Biochemist: A lone tyrosine stands out among the many acidic residues in this site's loops. The target is a low-complexity protein from Nostoc, possibly just one domain of it, and the binder is a 76-residue minibinder.

Target: MDAEELLRRYANGDRDFTRVDLSNANLSRTDLRGINLSRAYLDGANLMDANLSGACLVGTHFEATEMINTDLRQANLSNSHLSADLSGANLSGADLNRADLYSASLENALLIGADLSYAKLEAAIFDGANLSYANLTGSTDGHVNDAILDRTIMWDGSIGNN

Starting binder: SKEAELEKQIGRATLSMRKIKFHPEKGIDEESLKHFNEVRDFVKKNGHDLFNSLIEKQSEYLSDEEIEYLEKIVNQ

In silico complex, binder last:
């Protein structure tokens, strides 16, 4: 499926795009609020400045996806593959339970109240990110000390504040 | 810590490697050139042994042509 077909169907009220292959698609600056892309492939796609707030993205593949400044508020990203460029993205209130964020850039991302429990955070970059009220319980150590921590639940269950 | 900083460099290099877009008729585009330069700078700083271990992990994400090109530019 290409971006043009996706956007035409979305404009016609279709929201179910589970398992579609959108690898390398250009979806930058698009409105995709509430879309269901569960288990879809978006590897190498461009979602820069796109609006995916409230989307269902369970188990979705985002390897090397451009997600700079993407709006992902309240999205369900549980079990997703997010080795992606999420710099400046808004993930506040997102469900990232068991997400794979290996090597992801989350520089300056908003993760306020996000659920990162049991996420894989190796080599991920959180510099300048806002992790206030985020839950990192059981996650791997992502070296988050250069992020904003305010009542953040750390991987070991302790409370982080800086 | 030096451990934390190295891991961040590995993350940046890994993401840069995966963002390269190779165009057979046009070569690399300007944005991919930036990513190649980031990988080259990583290799200059951290050595070829570490690069070789990282490139081995990227075969699922990069074509053989992209891997070959990366190996070429880091050996200059």
């Amino acid at each position: 499926m290409d971006a043009e077909e996706l956007l035409r169907r979305y404009a016609n009220g279709d929201r179910d795009f589970t398992r579609v292959d959108l690898s390398n698609a250009n979806l930058s600056r698009t409105d995709l609020r509430g879309i269901n892309l569960s288990r879809a492939y978006l590897d190498g796609a461009n979602l820069m400045d796109a609006n995916l707030s409230g989307a269902c993205l369970v188990g979705t593949h985002f390897e090397a996806t451009e997600m700079i400044n993407t709006d992902l508020r309240q999205a369900n990203l549980s079990n997703s593959h997010l080795s992606a460029d999420l710099s400046g993205a808004n993930l506040s209130g997102a469900d990232l339970n068991r997400a794979d964020l290996y090597s992801a850039s989350l520089e300056n991302a908003l993760l306020i109240g996000a659920d990162l429990s049991y996420a894989k955070l190796e080599a991920a970059i959180f510099d300048g990110a806002n992790l206030s009220y985020a839950n990192l319980t059981g996650s791997t150590d992502g070296h988050v000390n250069d992020a904003i921590l305010d009542r953040t639940i750390m991987w070991d269950g302790s409370i982080g504040n800086n | 810590s030096k451990e934390a900083e190295l891991e961040k460099q590995i993350g940046r290099a890994t993401l840069s490697m995966r963002k390269i877009k190779f165009h057979p008729e046009k070569g690399i585009d300007e944005e991919s050139l930036k990513h190649f330069n980031e990988v080259r700078d990583f290799v200059k700083k951290n050595g070829h042994d570490l690069f070789n271990s990282l490139i081995e992990k990227q075969s699922e994400y990069l074509s053989d042509e992209e891997i070959e090109y990366l190996e070429k530019i880091v050996n200059q």

Structural biologist: Every structure and outcome here comes from computation, not from measurement. Each mutant is compared with the incumbent, the best design so far. Changes are always in the binder, and the residues they contact are the target's.

Biochemist: Arg12, in the binder's first helix, forms a salt bridge with Glu107 and packs on Ile125. What is your verdict on R12N?

Structural biologist: Very favourable; predicted binding rises sharply, and this becomes the incumbent. Asn12 keeps only Ile125. Elsewhere the binder's Arg18 gains Glu63 and its Phe22 gains Asp43 and Gly44, while its Tyr61 leaves Glu63 and its Lys8 stops packing on Asp127. The binder may be settling differently, though the contacts don't show why.

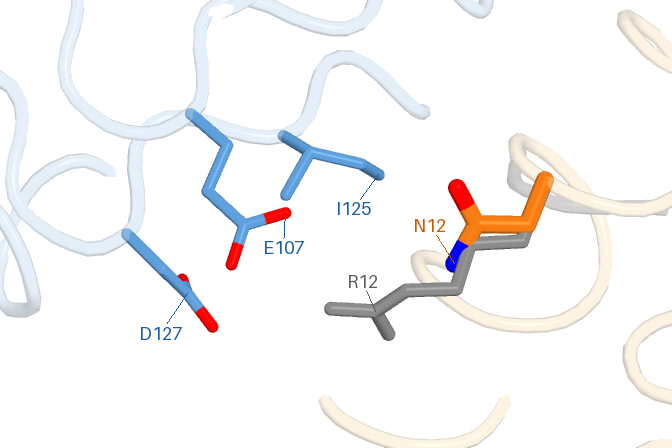
R12N near the target's Glu107, Ile125 and Asp127, with the old side chain gray, the new one orange and target residues blue. Dashes in these pictures mark polar contacts in a single prediction; the discussion ignores those that don't recur across predictions.

Biochemist: Glu7, in the same helix, packs on Ala123 and His143, hydrogen bonding to the alanine's backbone and to the histidine. Is E7T worth synthesizing for tighter binding?

Structural biologist: No, it is predicted to bind far worse, with no reliable placement on the target. Threonine is probably too short to reach those partners.

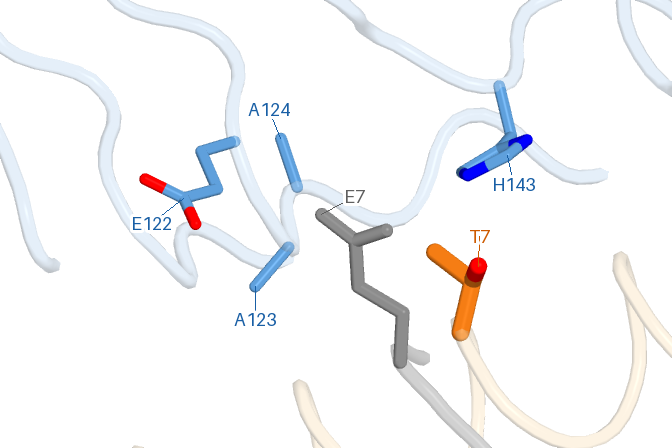
E7T near the target's Glu122, Ala123 and His143.

Biochemist: Lys8 packs on Ile125 and pairs with Asp127 and Asp146. His23, in a loop, touches Asn24 and hydrogen bonds to Gly44's backbone. Tyr61, in the third helix, lies against Tyr102, Lys120 and Glu122, hydrogen bonding to the last. Tell me what K8Y, H23N and Y61A together do to affinity.

Structural biologist: They lower predicted affinity greatly, leaving the binding mode uncertain. Losing a positive charge or an aromatic surface could matter, but no single change can be blamed.

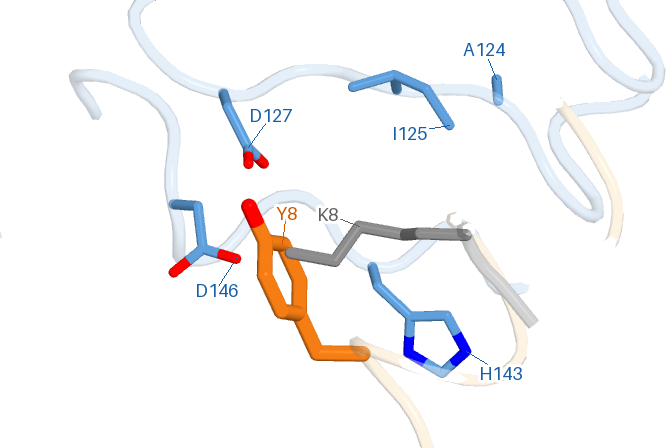
K8Y overlaid on the incumbent's pose, near the target's Ile125, Asp127 and Asp146.

Biochemist: Lys19, in the first helix, forms salt bridges with Glu66 and Asp85 and packs on the latter. Would K19V bind better or worse than the incumbent?

Structural biologist: Worse, by prediction. Val19 touches only Ala64, and the binder's His23 loses Asn24. I suspect a short, branched side chain cannot reach Asp85, and valine also suits helices poorly.

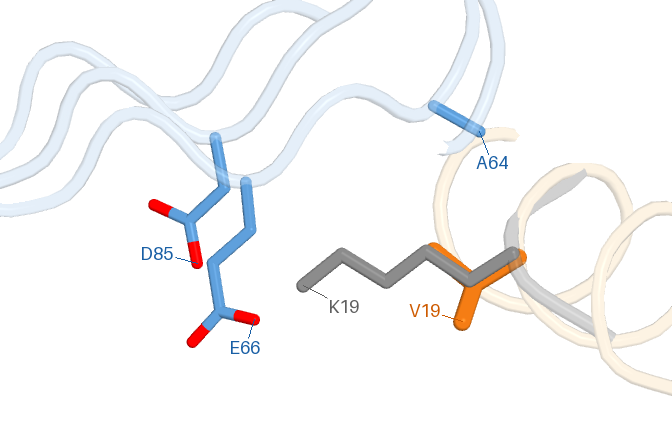
K19V near the target's Ala64, Glu66 and Asp85.

Biochemist: Leu15, a turn earlier, rests on Ala84 and Asp85. Is binding gained or reduced with L15R?

Structural biologist: Greatly reduced in the model, which finds no convincing pose. Despite the acidic surroundings, this spot probably needs compact hydrophobic packing and has little room for arginine.

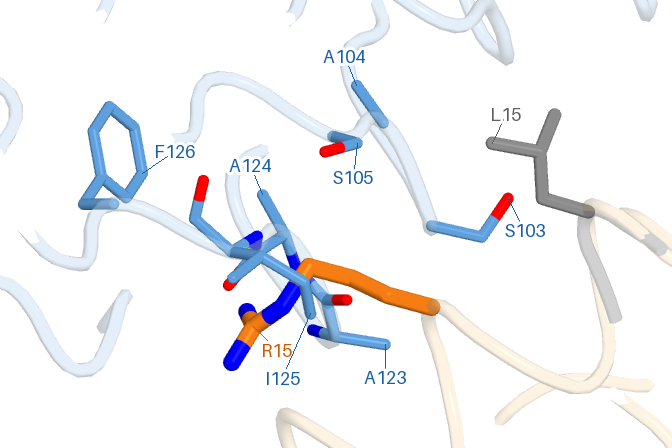
L15R overlaid on the incumbent's pose, near the target's Ser103, Ser105 and Ile125.

Biochemist: Leu62, in a loop after the third helix, packs on Tyr102. Does L62F impair binding?

Structural biologist: Yes, predicted binding is severely impaired, and the docking becomes unreliable. Aromatic rings can stack, but this one may be too bulky and rigid for leucine's space.

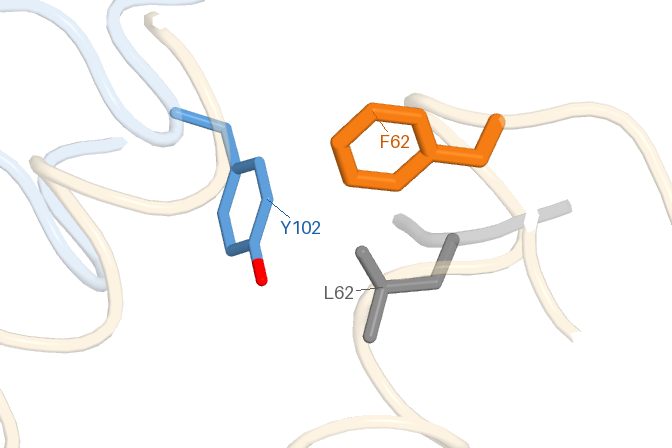
L62F overlaid on the incumbent's pose, beside the target's Tyr102.

Biochemist: Arg18, in the first helix, packs on Glu63 and hydrogen bonds to Ser83. How do you judge R18G?

Structural biologist: Very unfavourable; computed binding falls steeply, with no trustworthy pose. Glycine offers no side chain to those partners and may also loosen the helix.

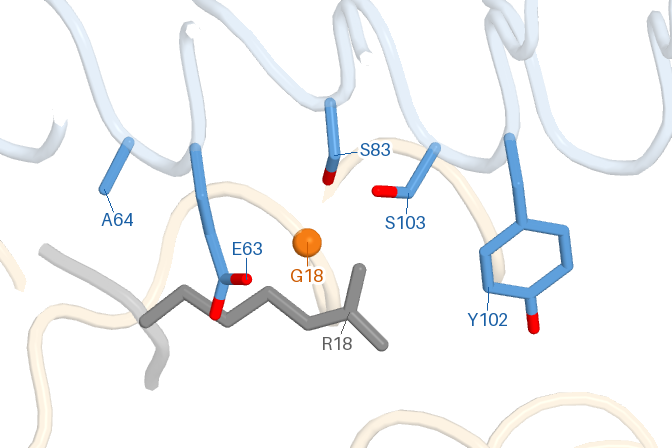
R18G overlaid on the incumbent's pose, near the target's Glu63 and Ser83.

Biochemist: Would R18V, at that same contact with Glu63 and Ser83, be worth making?

Structural biologist: No, expect far weaker binding. Again the complex is poorly defined. Valine's hydrophobic bulk apparently cannot replace a long, charged hydrogen bond donor.

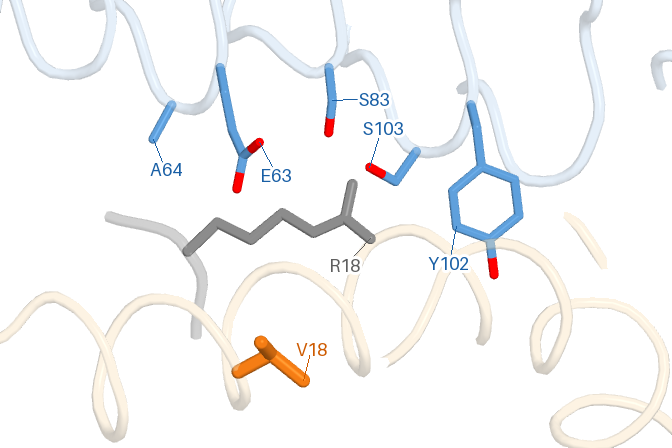
R18V overlaid on the incumbent's pose, near the target's Glu63 and Ser83.

Biochemist: Lys8 pairs with Asp127 and Asp146, Lys19 with Glu66 and Asp85, and His23 meets Asn24 and Gly44. What do K8L, K19H and H23Y together do to affinity?

Structural biologist: They lower it drastically in the prediction, and no dependable pose emerges. Removing lysines that face acidic residues is a plausible cause, but the effects can't be separated.

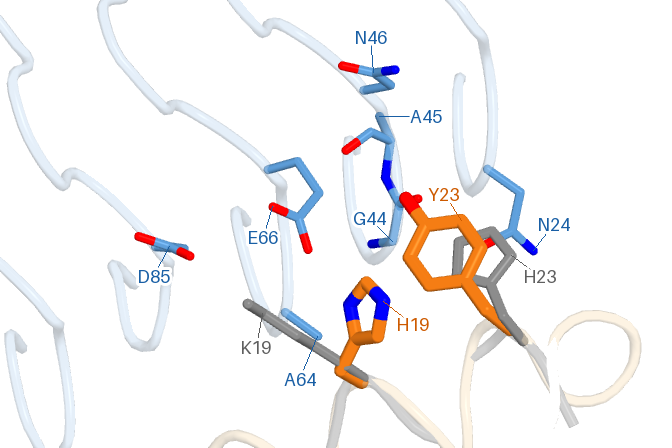
H23Y and K19H overlaid on the incumbent's pose, near the target's Asn24, Gly44, Glu66 and Asp85.

Biochemist: Tyr61 contacts Tyr102, Lys120 and Glu122. Is Y61W better or worse than the incumbent?

Structural biologist: Far worse, as modelled, with its position on the target unresolved. Tryptophan is larger and lacks the hydroxyl that probably bonds to Glu122, so being aromatic seems insufficient.

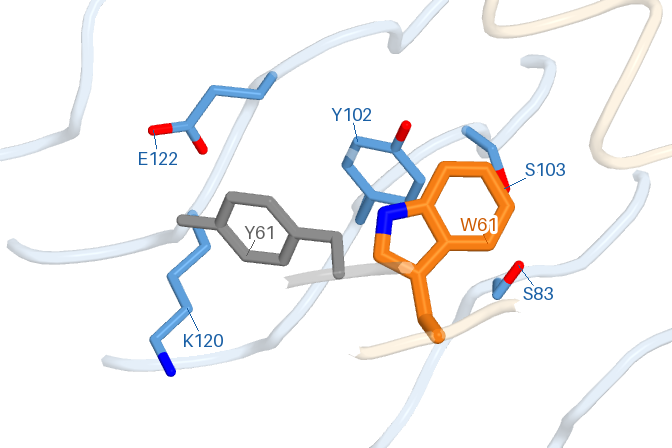
Y61W overlaid on the incumbent's pose, near the target's Tyr102, Lys120 and Glu122.

Biochemist: Take Leu15 on Ala84 and Asp85, His23 on Asn24 and Gly44, and Tyr61 on Tyr102, Lys120 and Glu122. Do L15R, H23S and Y61M together gain or reduce binding?

Structural biologist: Predicted binding is much reduced, without a credible pose. L15R does that alone, so we learn little about the other changes.

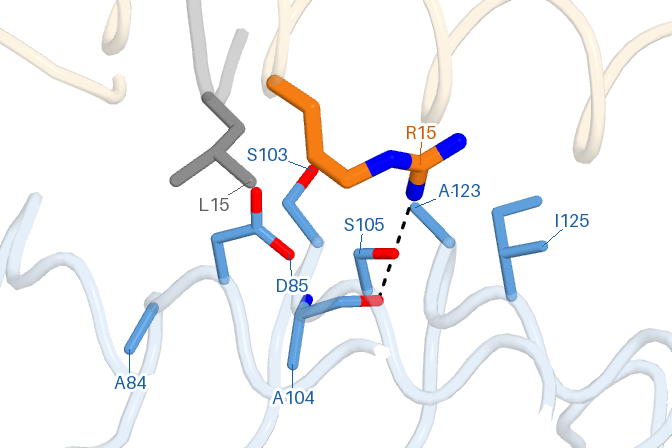
L15R near the target's Ala84, Asp85 and Ser103.

Biochemist: Back to Arg18, against Glu63 and Ser83. Does R18A impair binding?

Structural biologist: Yes, heavily, by prediction. Ala18 only grazes Glu63 and Ala64, and the binder's Tyr61 loses Lys120. Alanine favors helices, so the losses at this position probably reflect arginine's missing reach and polar tip.

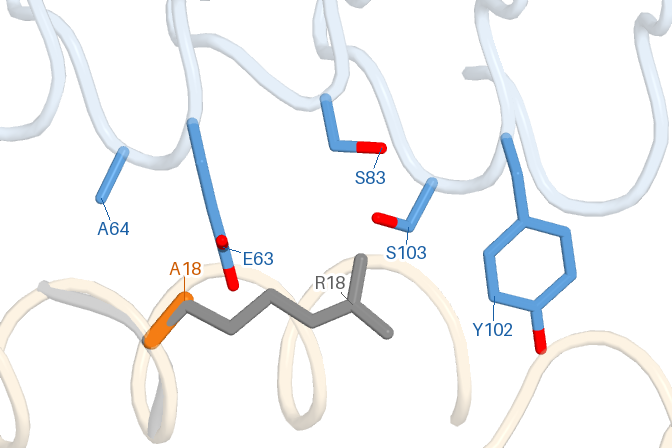
R18A near the target's Glu63, Ala64 and Ser83.

Biochemist: Phe22, late in the first helix, packs on Asp43, Gly44, Glu63 and Ala64. Your verdict on F22H?

Structural biologist: Favourable; predicted binding goes up, and this is the new incumbent. His22 still packs on Asp43, Gly44 and Ala64, and now hydrogen bonds to Glu63. A polar ring likely suits this acidic patch better.

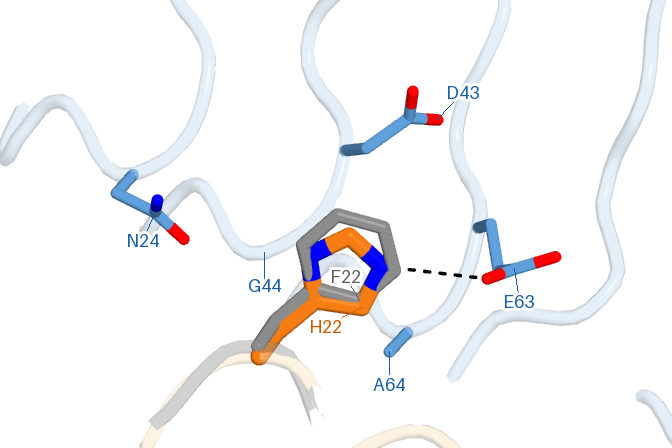
F22H near the target's Asp43, Gly44, Glu63 and Ala64.

Biochemist: Gln58, in the third helix, packs on Tyr102 and hydrogen bonds to it. Is Q58H worth synthesizing?

Structural biologist: Probably not; modelled binding looks unchanged, so the incumbent stays. His58 makes the same contacts, suggesting either side chain can serve, although the binder's Glu7 loses its bond to Ala123's backbone.

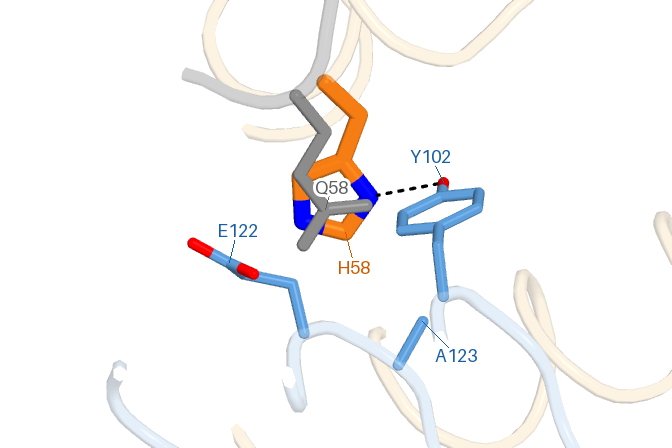
Q58H near the target's Tyr102, Glu122 and Ala123.

Biochemist: Asn12 packs on Ile125. Tell me what N12V does to affinity.

Structural biologist: It lowers predicted affinity. Val12 still touches Ile125, so the contacts don't explain it. Perhaps this position prefers a polar, less hindered side chain.

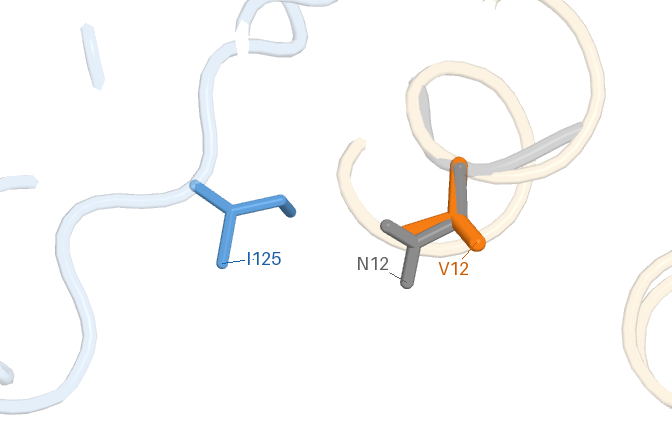
N12V beside the target's Ile125.

Biochemist: Asn12 touches Ile125, Gln58 bonds to Tyr102, and Asn52, in the third helix, has no persistent target contact. Would N12R, N52D and Q58H together bind better or worse?

Structural biologist: Better, by prediction, and all three carry forward. Arg12 packs on Ile125 and forms salt bridges with Glu107 and now Asp127. His58 keeps the Tyr102 contacts, Asp52 makes no lasting ones, and the binder's Lys19 gains Ala64. Arginine's pairing may help, but no change can take the credit alone. Since removing it helped earlier, its value may depend on the surrounding sequence.

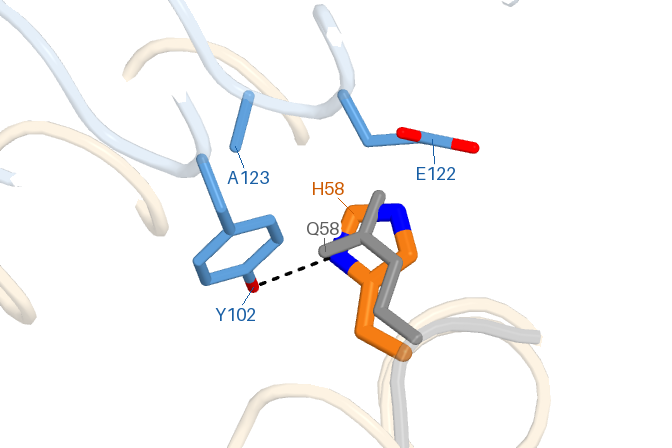
Q58H near the target's Tyr102, Glu122 and Ala123.

Biochemist: Ala4, early in the first helix, packs on His143. Is binding gained or reduced with A4S?

Structural biologist: Neither; predicted binding is about the same, and alanine stays. Ser4 also touches His143, and its hydroxyl seems to add nothing.

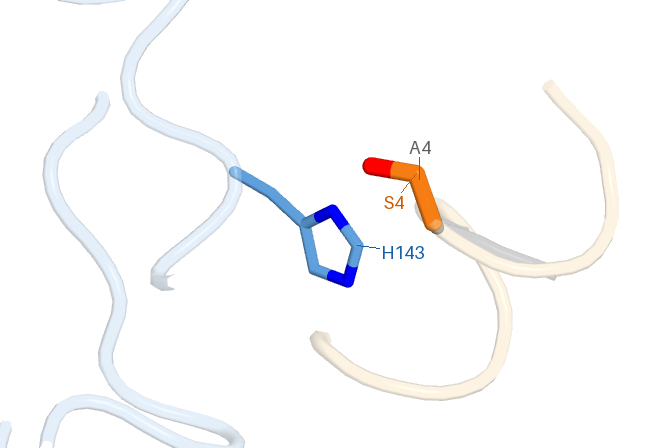
A4S beside the target's His143.

Biochemist: Lys19 now packs on Ala64 and Asp85 and pairs with Glu66 and Asp85. Does K19M impair binding?

Structural biologist: No, predicted binding is left intact, though the incumbent stays. Met19 loses the salt bridges but keeps the packing. Set beside valine, that suggests length matters more than charge here.

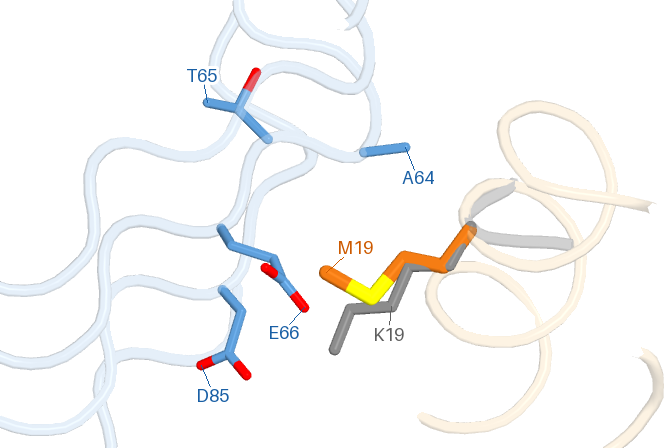
K19M near the target's Ala64, Glu66 and Asp85.

Biochemist: Which design is best overall?

Structural biologist: The one differing from the start by F22H, N52D and Q58H, with Arg12 restored. It is predicted to bind far better than the starting binder, with a confidently modelled interface.

Final binder: SKEAELEKQIGRATLSMRKIKHHPEKGIDEESLKHFNEVRDFVKKNGHDLFDSLIEKHSEYLSDEEIEYLEKIVNQ

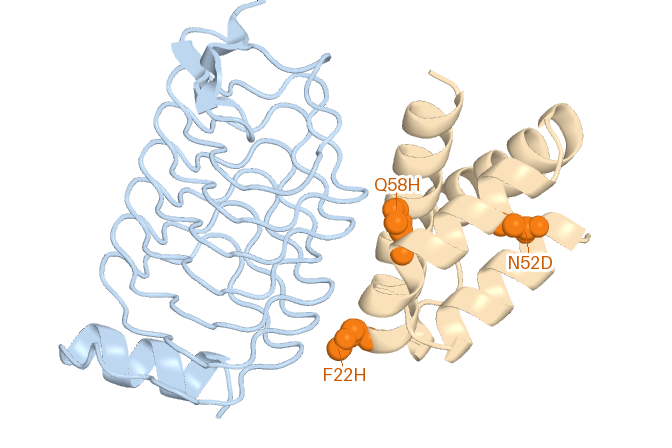
The final complex, with the target pale blue, the binder pale orange and side chains that differ from the start as orange spheres.

Biochemist: So what does this target want from a binder?

Structural biologist: The predictions favor a first helix with long polar side chains around a compact hydrophobic one: Glu7 for the target's Ala123 and His143, Arg18 for its Glu63 and Ser83, and Leu15 against its Ala84 and Asp85. They prefer histidine at binder position 22, bonding to the target's Glu63, and a long side chain at 19. Position 12 takes asparagine or arginine, depending on context. Around the target's Tyr102, they favor the binder's Tyr61 and Leu62, with glutamine or histidine at 58. The binder's Lys8 and His23 look worth keeping, though neither is tested alone. The changes to avoid are shortening 7 or 18, valine at 12 or 19, arginine at 15, and larger aromatic side chains at 61 or 62.